# Reshaping an antibody against ribosomal protein uS17

The surface this antibody covers is a patch of beta strands and neighbouring loops, where valines and glycines lie among polar and charged side chains. It belongs to uS17, a protein of the bacterial small ribosomal subunit.

Target sequence: MPKRILQGVVVSDKQNKTVVVKVERRFTHPLFQKTVRRTKNYHAHDENGAFKVGDSVTIEETAPISKLKRWRVVEATAEA

The binder is an antibody Fv, made of heavy chain (HC) and light chain (LC) variable domains.

Starting design: VH: EVQLVESGGGLVQPGGSLRLSCAASGFDFDFNSMTWVRQAPGKGLEWVSVIYALGSIYYADSVKGRFTISRHNSKNTLFLQMNSLRAEDTAVYYCARKGARGYLDVWGQGTTVTVSS VL: DIQMTQSPSSLSASVGDRVTITCRASQSIKYGLNWYQQKPGKAPKLLIFAASKLHTGAPSRFSGSGSGTDFTLTISSLQPEDFATYYCQQDDEHFTMTFGQGTKLEIK

Co-folded model of the target and the binder:
């Protein structure tokens, strides 16, 4: 199965090698044709401590790194 | 095609004001952090300001209190309001898209601001 | 603020030469070090991000290395189109971005 990929913004970088990423989903309400926005926070692994609050990042679903951490930060610009 | 186009530069007297615009296309503007960088004639690059996707804003000390960065996400436009302009603000002003880890991967062509009596 | 000092300020070299430009930070770089090329009258172009990762579309003769405070941009075999000014740049944990003063690479 393909791994899930989400885009969001780092809202916390206080934990060792972990960032909290706020992911916003947008969808059109089928009845009212209005944009609805939902947010959820994800704990993502940041192996090198390279990301800070405010960064726009992509996270990829991984095998569990810890009991609560199932995501890893990936670079937004492609590595060929 | 990812593109940034600056406008609003010109000649202004010291103490004057200008508003720069940057029109973005080809990417999800709302999701991306945006930056202004300037370059005085014959000099190096100098960071001016950043606005993050969630709205946090930071300025270089040299412009703090005089310049205001803003964005209009539904129109894919970044702005720089420049007040109390000084001769040392004379530069080409670039807008750029800021990635994670601080790289600037897309740049506009620049708009020239000249502050002279 | 983290100060970025590039060496040398200017450099003359011949086509085919291996060229090395260094960038030294006043403090250890946590969030990444980036390199740009700028030709006269043009906007800068990203070459290297995260110290060593080649940006899409940049020629493979460019490489970056380093960590902590010392970083290097290398051109393995200089081409005529590589004569330009090169800048290093960092983004820090205090949300301040700084550039090195630039290295001008000229034809010998």
């Amino acid at each position: 199965m393909p791994k899930r990929i989400l885009q969001g913004v780092v809202v916390s970088d206080k934990q060792n090698k972990t960032v909290v990423v706020k992911v916003e989903r947008r969808f059109t309400h089928p009845l009212f044709q209005k944009t609805v926005r939902r947010t959820k926070n994800y704990h993502a692994h940041d192996e090198n401590g390279a990301f800070k609050v405010g960064d726009s990042v992509t996270i990829e679903e991984t095998a569990p790194i810890s009991k609560l951490k199932r995501w890893r930060v990936v670079e937004a610009t492609a590595e060929a | 095609e990812v593109q940034l186009v600056e406008s609003g530069g010109g000649l202004v007297q010291p103490g004057g004001s200008l508003r720069l615009s940057c029109a973005a296309s080809g990417f999800d503007f709302d999701f991306n952090s945006m930056t202004w960088v300037r370059q005085a004639p014959g000099k190096g690059l100098e960071w001016v300001s950043v606005i993050y996707a969630l709205g946090s804003i930071y300025y270089a000390d040299s412009v703090k209190g005089r310049f205001t960065i803003s964005r209009h996400n539904s129109k894919n436009t970044l702005f720089l309001q420049m007040n109390s302009l000084r001769a040392e603000d004379t530069a080409v002003y670039y807008c750029a898209r800021k990635g994670a880890r601080g790289y600037l991967d897309v740049w506009g062509q620049g708009t020239t601001v000249t502050v002279s009596s | 603020d983290i100060q970025m000092t590039q060496s040398p300020s200017s450099l003359s070299a011949s086509v085919g030469d291996r060229v090395t430009i260094t960038c030294r930070a006043s403090q250890s770089i946590k969030y990444g070090l980036n390199w740009y090329q700028q030709k006269p009258g043009k906007a800068p172009k990203l070459l290297i991000f995260a110290a060593s990762k080649l940006h899409t579309g940049a020629p493979s003769r460019f490489s970056g290395s380093g960590s902590g405070t010392d970083f290097t941009l290398t051109i393995s075999s200089l081409q005529p189109e590589d004569f330009a000014t090169y800048y290093c740049q960092q983004d820090d944990e205090h949300f301040t971005m700084t550039f090195g003063q630039g290295t001008k690479l000229e034809i010998k």

Binder residues carry HC or LC, all others belong to the target, and numbering runs sequentially along each chain. The structures and binding effects are computed, not measured, and may be mistaken. Each mutant is built on and compared with the best design so far, the current lead, which is initially the starting design.

## HC D28N and HC S56Q

What do HC D28N and HC S56Q do to binding? They are predicted to impair it. Neither original residue, in the binding loops CDR-H1 and CDR-H2, holds a steady contact with the target. The mutant cannot be placed reliably on uS17, so there is no structural explanation, and the starting design stays.

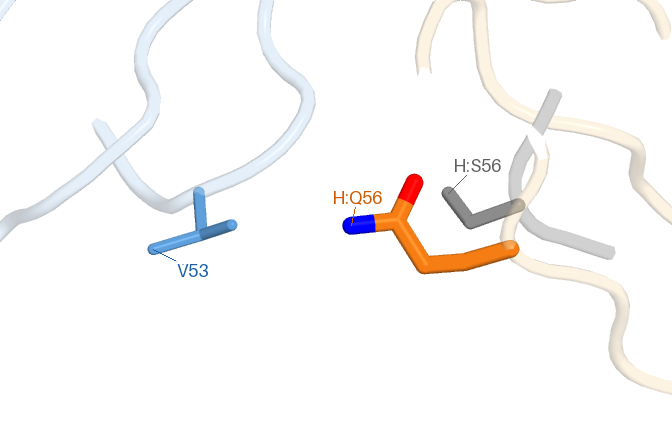
HC S56Q beside target Val53, with the old side chain gray, the new one orange and the target blue. Only one of the repeated predictions is pictured each time, with dashes for its possible hydrogen bonds; the description keeps to bonds found in a majority of the models.

## HC Y52N and LC F95N

Is it true that a mutant with HC Y52N and LC F95N binds about as well as the current lead? No, it is predicted to bind better, and both replacements carry forward.

In CDR-L3, LC Phe95 rests against Lys52 and Val53, whereas the asparagine hydrogen bonds to Lys52. In CDR-H2, HC Asn52 keeps the tyrosine's contact with Gly54, while HC Ala53 now reaches Val9 and HC Leu54 reaches Gly54. Smaller side chains may let these loops settle closer, outweighing a lost salt bridge between HC Lys98 and Asp55. Neither replacement can take the credit alone.

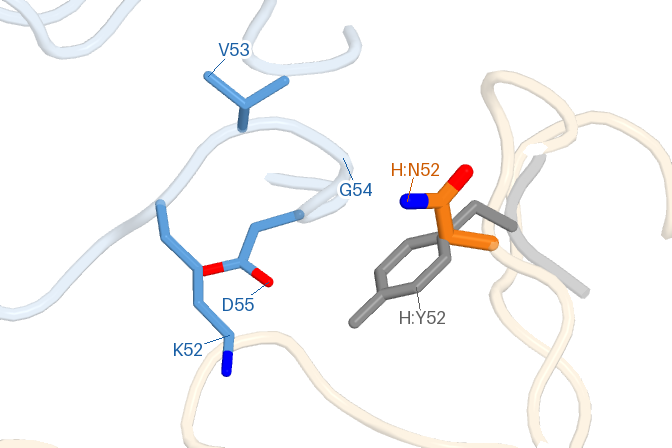
HC Y52N with target Lys52, Val53, Gly54 and Asp55.

## LC D92F

How does LC D92F alter recognition of the target? Predicted recognition worsens, so the aspartate stays. LC Asp92 in CDR-L3 makes a backbone hydrogen bond to Lys52, while phenylalanine finds no lasting partner. LC Tyr31 also loses Ala50, and new contacts, including LC His94 against Lys52, apparently fail to compensate. The ring may shift the loop out of its bonding position.

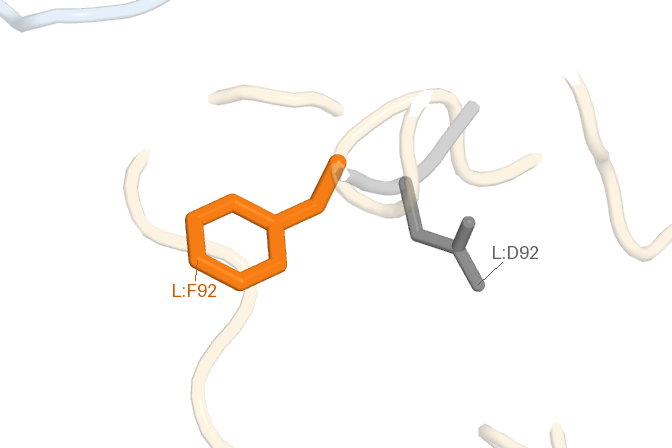
LC D92F, with the old binder overlaid on the new pose and no target residue near enough to draw.

## HC F31R and HC S56Q

Are HC F31R and HC S56Q likely to harm binding? No, they are predicted to help, and this mutant becomes the current lead.

HC Arg31 in CDR-H1 keeps the phenylalanine's backbone hydrogen bond to target Ser56, adds one to Gln7, and lies along Gln7, Gly8 and Val9. Arginine's long stem and polar tip plausibly suit this partly polar strand. HC Gln56 only grazes Val53, so the contacts point toward the arginine, though the pairing prevents a firm assignment.

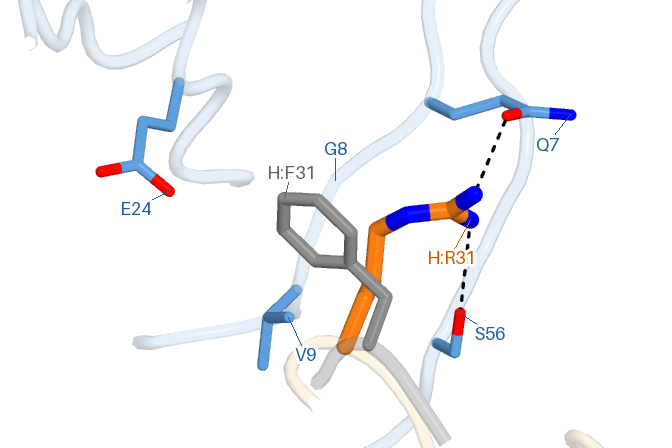
HC F31R with target Gln7, Gly8, Val9, Glu24 and Ser56.

## HC S33A

What is the binding outcome of HC S33A? Predicted binding is essentially unchanged. HC Ser33 in CDR-H1 hydrogen bonds to the backbone of Gly54, and alanine gives up that contact. The bond may be worth little, or a new contact between LC Thr56 and Ala80 may offset it. The current lead keeps serine.

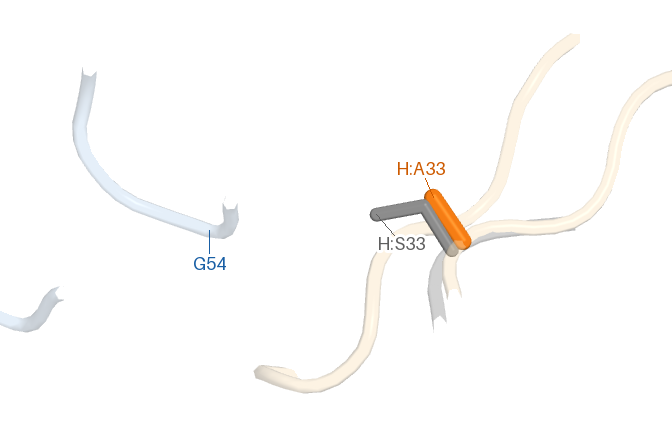
HC S33A beside target Gly54.

## LC N95G

Do the LC N95G mutant and the current lead bind about equally? No, the mutant is predicted to bind worse and is set aside. Glycine lacks the amide that hydrogen bonds to Lys52 and only brushes that residue. The backbone bond from LC Asp92 to Lys52 also disappears, suggesting that the asparagine helps organise CDR-L3 around the lysine.

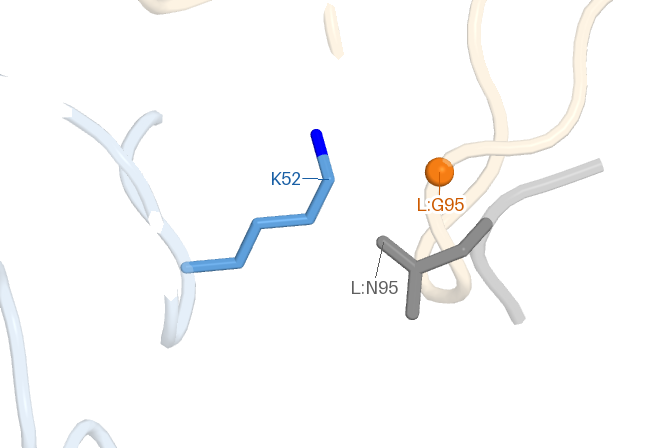
LC N95G beside target Lys52.

## LC F49V

How does LC F49V affect recognition? It stays about the same in the model. LC Phe49, a framework residue, leans on Ala78 near the end of the target chain, and the shorter valine has no stable contact. This peripheral packing seems dispensable, but the replacement is not carried forward.

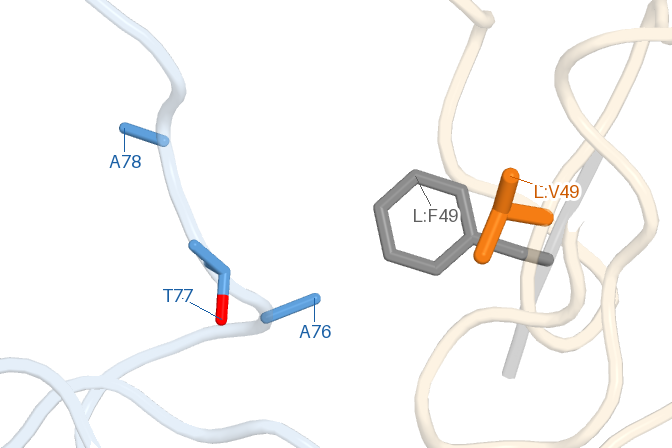
LC F49V with target Ala76, Thr77 and Ala78.

## HC R31W and HC S33G

Are HC R31W and HC S33G likely to hurt binding? Yes, they are predicted to, and neither is kept. Tryptophan retains contact with Gln7 and Val9 and the backbone bond to target Ser56, but loses Gly8 and the hydrogen bond to Gln7. HC Gly33 drops the bond to Gly54, while the HC Lys98 salt bridge to Asp55 returns. Since alanine is tolerated at HC 33, losing arginine is a plausible cause, although glycine could also loosen the loop.

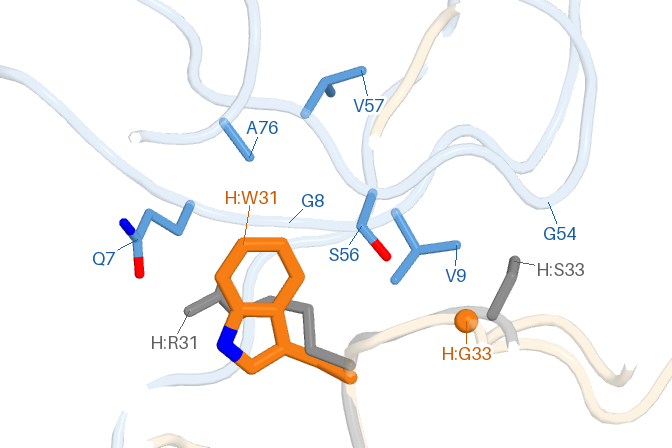
HC R31W and HC S33G with target residues including Gln7, Gly8, Val9, Gly54 and Ser56.

## HC L54H and LC F49V

What happens to binding with HC L54H and LC F49V? It is predicted to weaken, so the current lead stands. HC Leu54 covers Val9, Val11 and Gly54, whereas histidine shifts to Val11 and Val53. LC Val49 again loses Ala78. That replacement is about neutral alone, making histidine the likely cause, perhaps because its polar ring fits the valine patch less well.

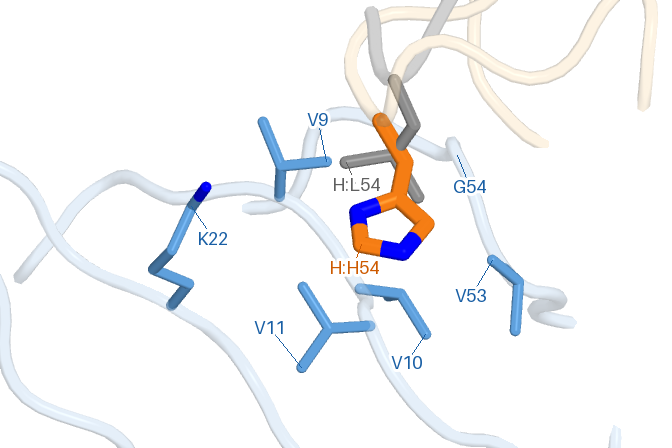
HC L54H with target Val9, Val10, Val11, Lys22, Val53 and Gly54.

## HC Y103R

Is the HC Y103R mutant roughly equal to the current lead? No, it is predicted to bind better and takes over as the current lead. The contacts do not explain why. In CDR-H3, the tyrosine skims Thr77 and the arginine skims Ala76, while HC Ala100 loses its contact with Asp55.

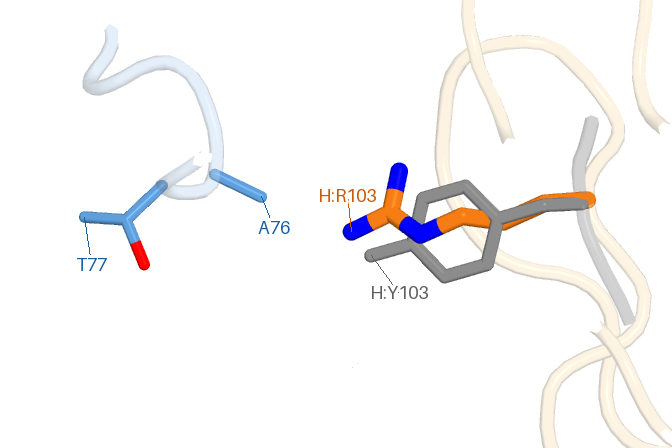
HC Y103R beside target Ala76 and Thr77.

## HC G99D and LC Y31M

How do HC G99D and LC Y31M change recognition? It is predicted to become far worse, and both are dropped. HC Gly99 in CDR-H3 lightly touches Asp55, so an aspartate there, which finds no steady contact, may be repelled. In CDR-L1, methionine trades the tyrosine's packing against Ala50 and Lys52 for Asn48. HC Arg31 also loses Gly8, Val9 and its bond to target Ser56, suggesting a disturbance across the interface.

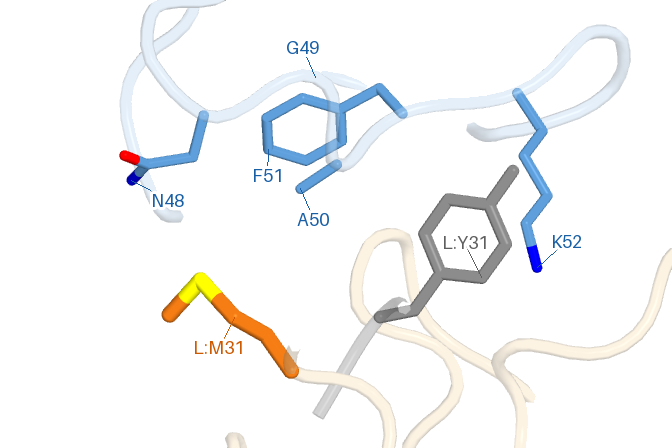
LC Y31M with the target loop from Asn48 to Lys52.

## LC N95L

Is LC N95L likely to damage binding? Yes, modelled binding is weaker, so asparagine remains. Leucine is similar in size and still sits against Lys52, but its side chain cannot hydrogen bond. Together with the glycine mutant, this suggests that the position needs a polar partner for the lysine, and that filling the space is not enough.

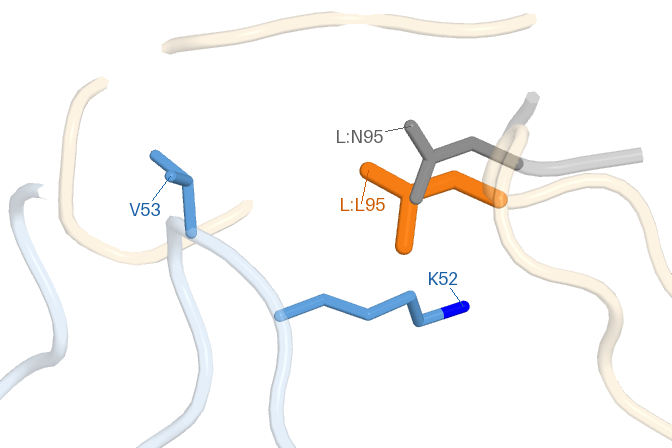
LC N95L beside target Lys52 and Val53.

## HC R31V and HC A100I

How does binding fare with HC R31V and HC A100I? It is predicted to suffer, and the pair is discarded. Valine only grazes Val9 and target Ser56, giving up arginine's hydrogen bonds and close packing, and HC Ser33 loses its bond to Gly54. In CDR-H3, HC Ile100 keeps alanine's contact with Phe51 and adds Asp55. The CDR-H1 losses offer the simpler explanation, though isoleucine may contribute.

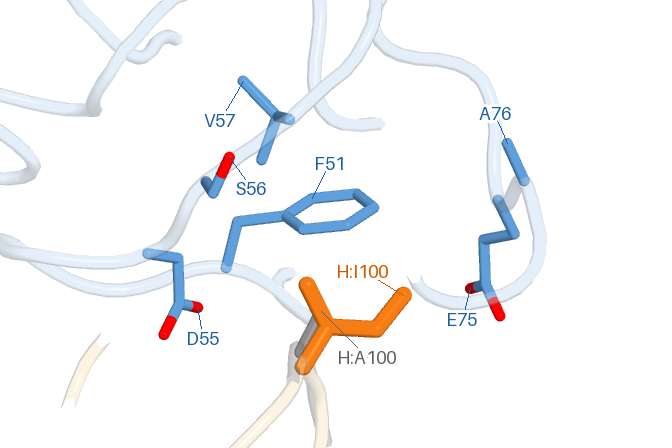
HC A100I with target residues including Phe51, Asp55 and Glu75.

## LC L54M

Does the LC L54M mutant bind about as well as the current lead? Yes, the predictions are similar, and leucine stays. LC Leu54 in CDR-L2 has no persistent target contact, and methionine just reaches Glu79. A conservative replacement at the rim probably has little to gain or lose.

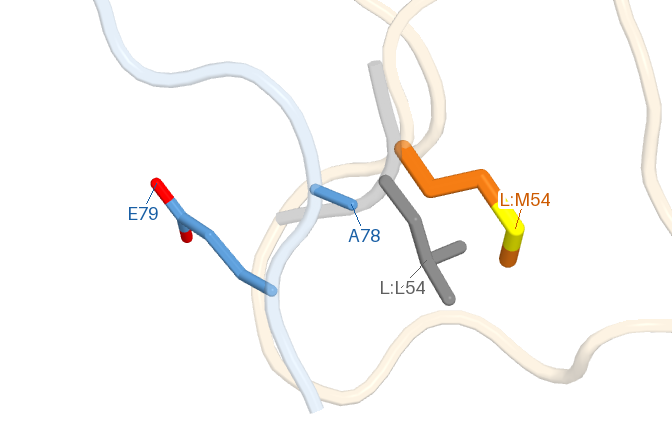
LC L54M beside target Ala78 and Glu79.

## HC L54Q and HC Q56M

What do HC L54Q and HC Q56M do to recognition? It worsens sharply in the prediction, and neither is retained. HC Gln54 holds Val9 but loses the leucine's contacts with Val11 and Gly54, while HC Met56 brushes Val53 as its predecessor does. HC Arg31 also loses Gly8 and its bond to target Ser56. A polar amide probably suits the valine patch poorly, although its effect is not isolated.

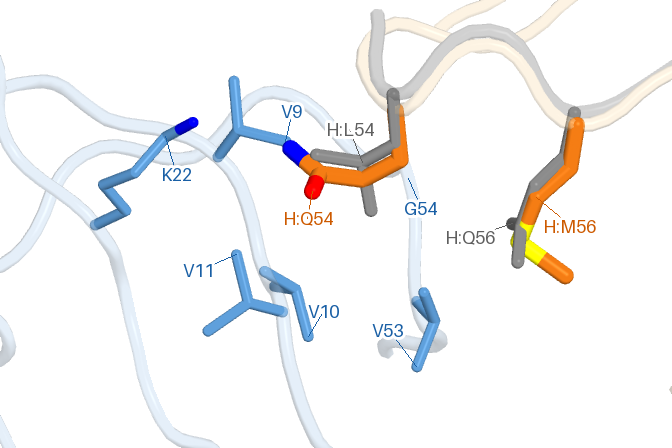
HC L54Q and HC Q56M with target residues including Val9, Val11, Val53 and Gly54.

## HC R31A and LC Y31R

Should we expect HC R31A and LC Y31R to harm binding? Yes, computed binding is worse, leaving the current lead in place. HC Ala31 makes a backbone bond to target Ser56 but loses the stretch from Gln7 to Val9. LC Arg31 keeps the tyrosine's packing partners and adds a hydrogen bond to the Ala50 backbone, yet brings positive charge close to Lys52. Lost strand contact, repulsion or both could be responsible.

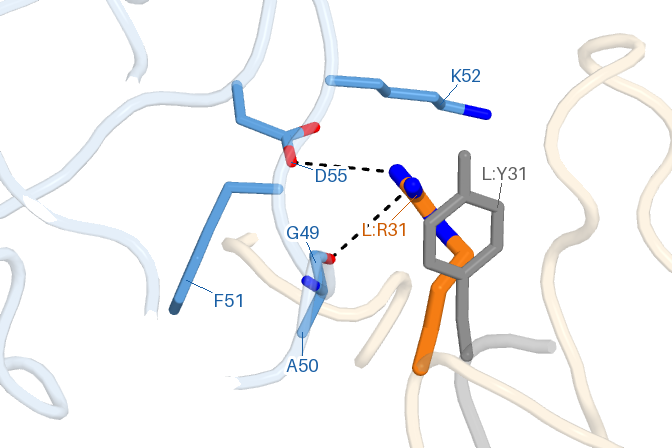
LC Y31R with target Gly49, Ala50, Phe51, Lys52 and Asp55.

## HC N32T

What effect does HC N32T have on binding? Little or none is predicted, and it is not adopted. HC Asn32 in CDR-H1 has only a glancing contact with target Ser56, and threonine has no steady one, so there seems to be little at stake.

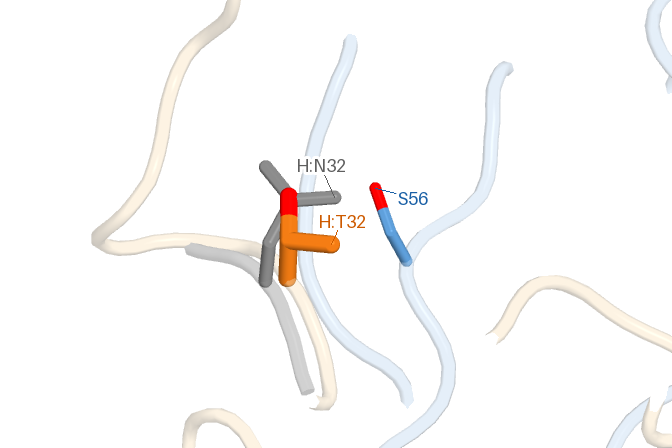
HC N32T beside target Ser56.

## HC S33T and HC L54F

Does a mutant with HC S33T and HC L54F match the current lead? No, it is predicted to bind far worse and is not kept. HC Thr33 preserves the bond to the Gly54 backbone, and HC Phe54 adds Val10 and Val53 to the leucine's contacts. However, HC Arg31 loses its packing against Gln7 and its hydrogen bonds to Gln7 and target Ser56. Extra bulk at either position may displace it, so broader local contact need not make a better interface.

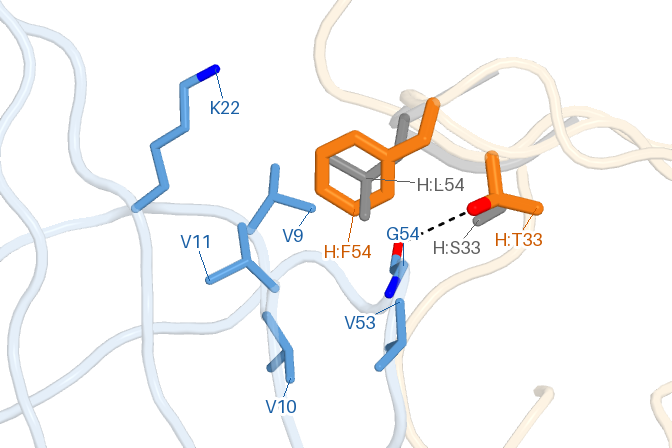
HC L54F and HC S33T with target Val9, Val10, Val11, Lys22, Val53 and Gly54.

## The final design and what uS17 asks of a binder

The best design carries HC F31R, HC Y52N, HC S56Q, HC Y103R and LC F95N. It is predicted to bind far better than the start, with moderate confidence in the modelled interface.

Final design: VH: EVQLVESGGGLVQPGGSLRLSCAASGFDFDRNSMTWVRQAPGKGLEWVSVINALGQIYYADSVKGRFTISRHNSKNTLFLQMNSLRAEDTAVYYCARKGARGRLDVWGQGTTVTVSS VL: DIQMTQSPSSLSASVGDRVTITCRASQSIKYGLNWYQQKPGKAPKLLIFAASKLHTGAPSRFSGSGSGTDFTLTISSLQPEDFATYYCQQDDEHNTMTFGQGTKLEIK

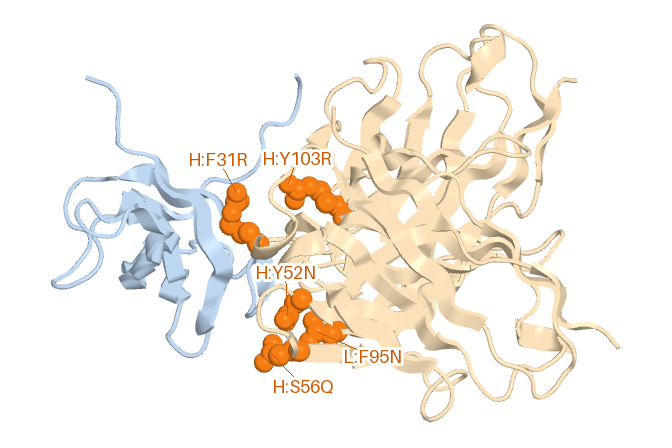
The final complex, with the target pale blue, the binder pale orange and side chains that differ from the start as orange spheres.

Along the target's strands, the predictions favor a long, hydrogen-bonding arginine at HC 31, spanning Gln7 to Val9 and bonding to Ser56, and a medium-sized hydrophobic leucine at HC 54 over Val9, Val11 and Gly54. Mutants with tryptophan, valine or alanine at HC 31, or histidine, glutamine or phenylalanine at HC 54, all fare worse, though each carries a second replacement. A compact asparagine at HC 52 is also part of a favorable pair.

Around target Lys52, the predictions favor polar partners: the amide of LC Asn95 and the backbone bond of LC Asp92. LC Tyr31 packs alongside and LC Asp91 supplies a salt bridge, though neither is tested alone. Arginine is preferred to tyrosine at HC 103 for unclear reasons, while HC 32, HC 33, LC 49 and LC 54 each tolerate a modest change.

The predictions argue against removing hydrogen bonds to Lys52 and, more tentatively, against adding like charges beside Lys52 or Asp55, or adding bulk that pulls HC Arg31 off its strand.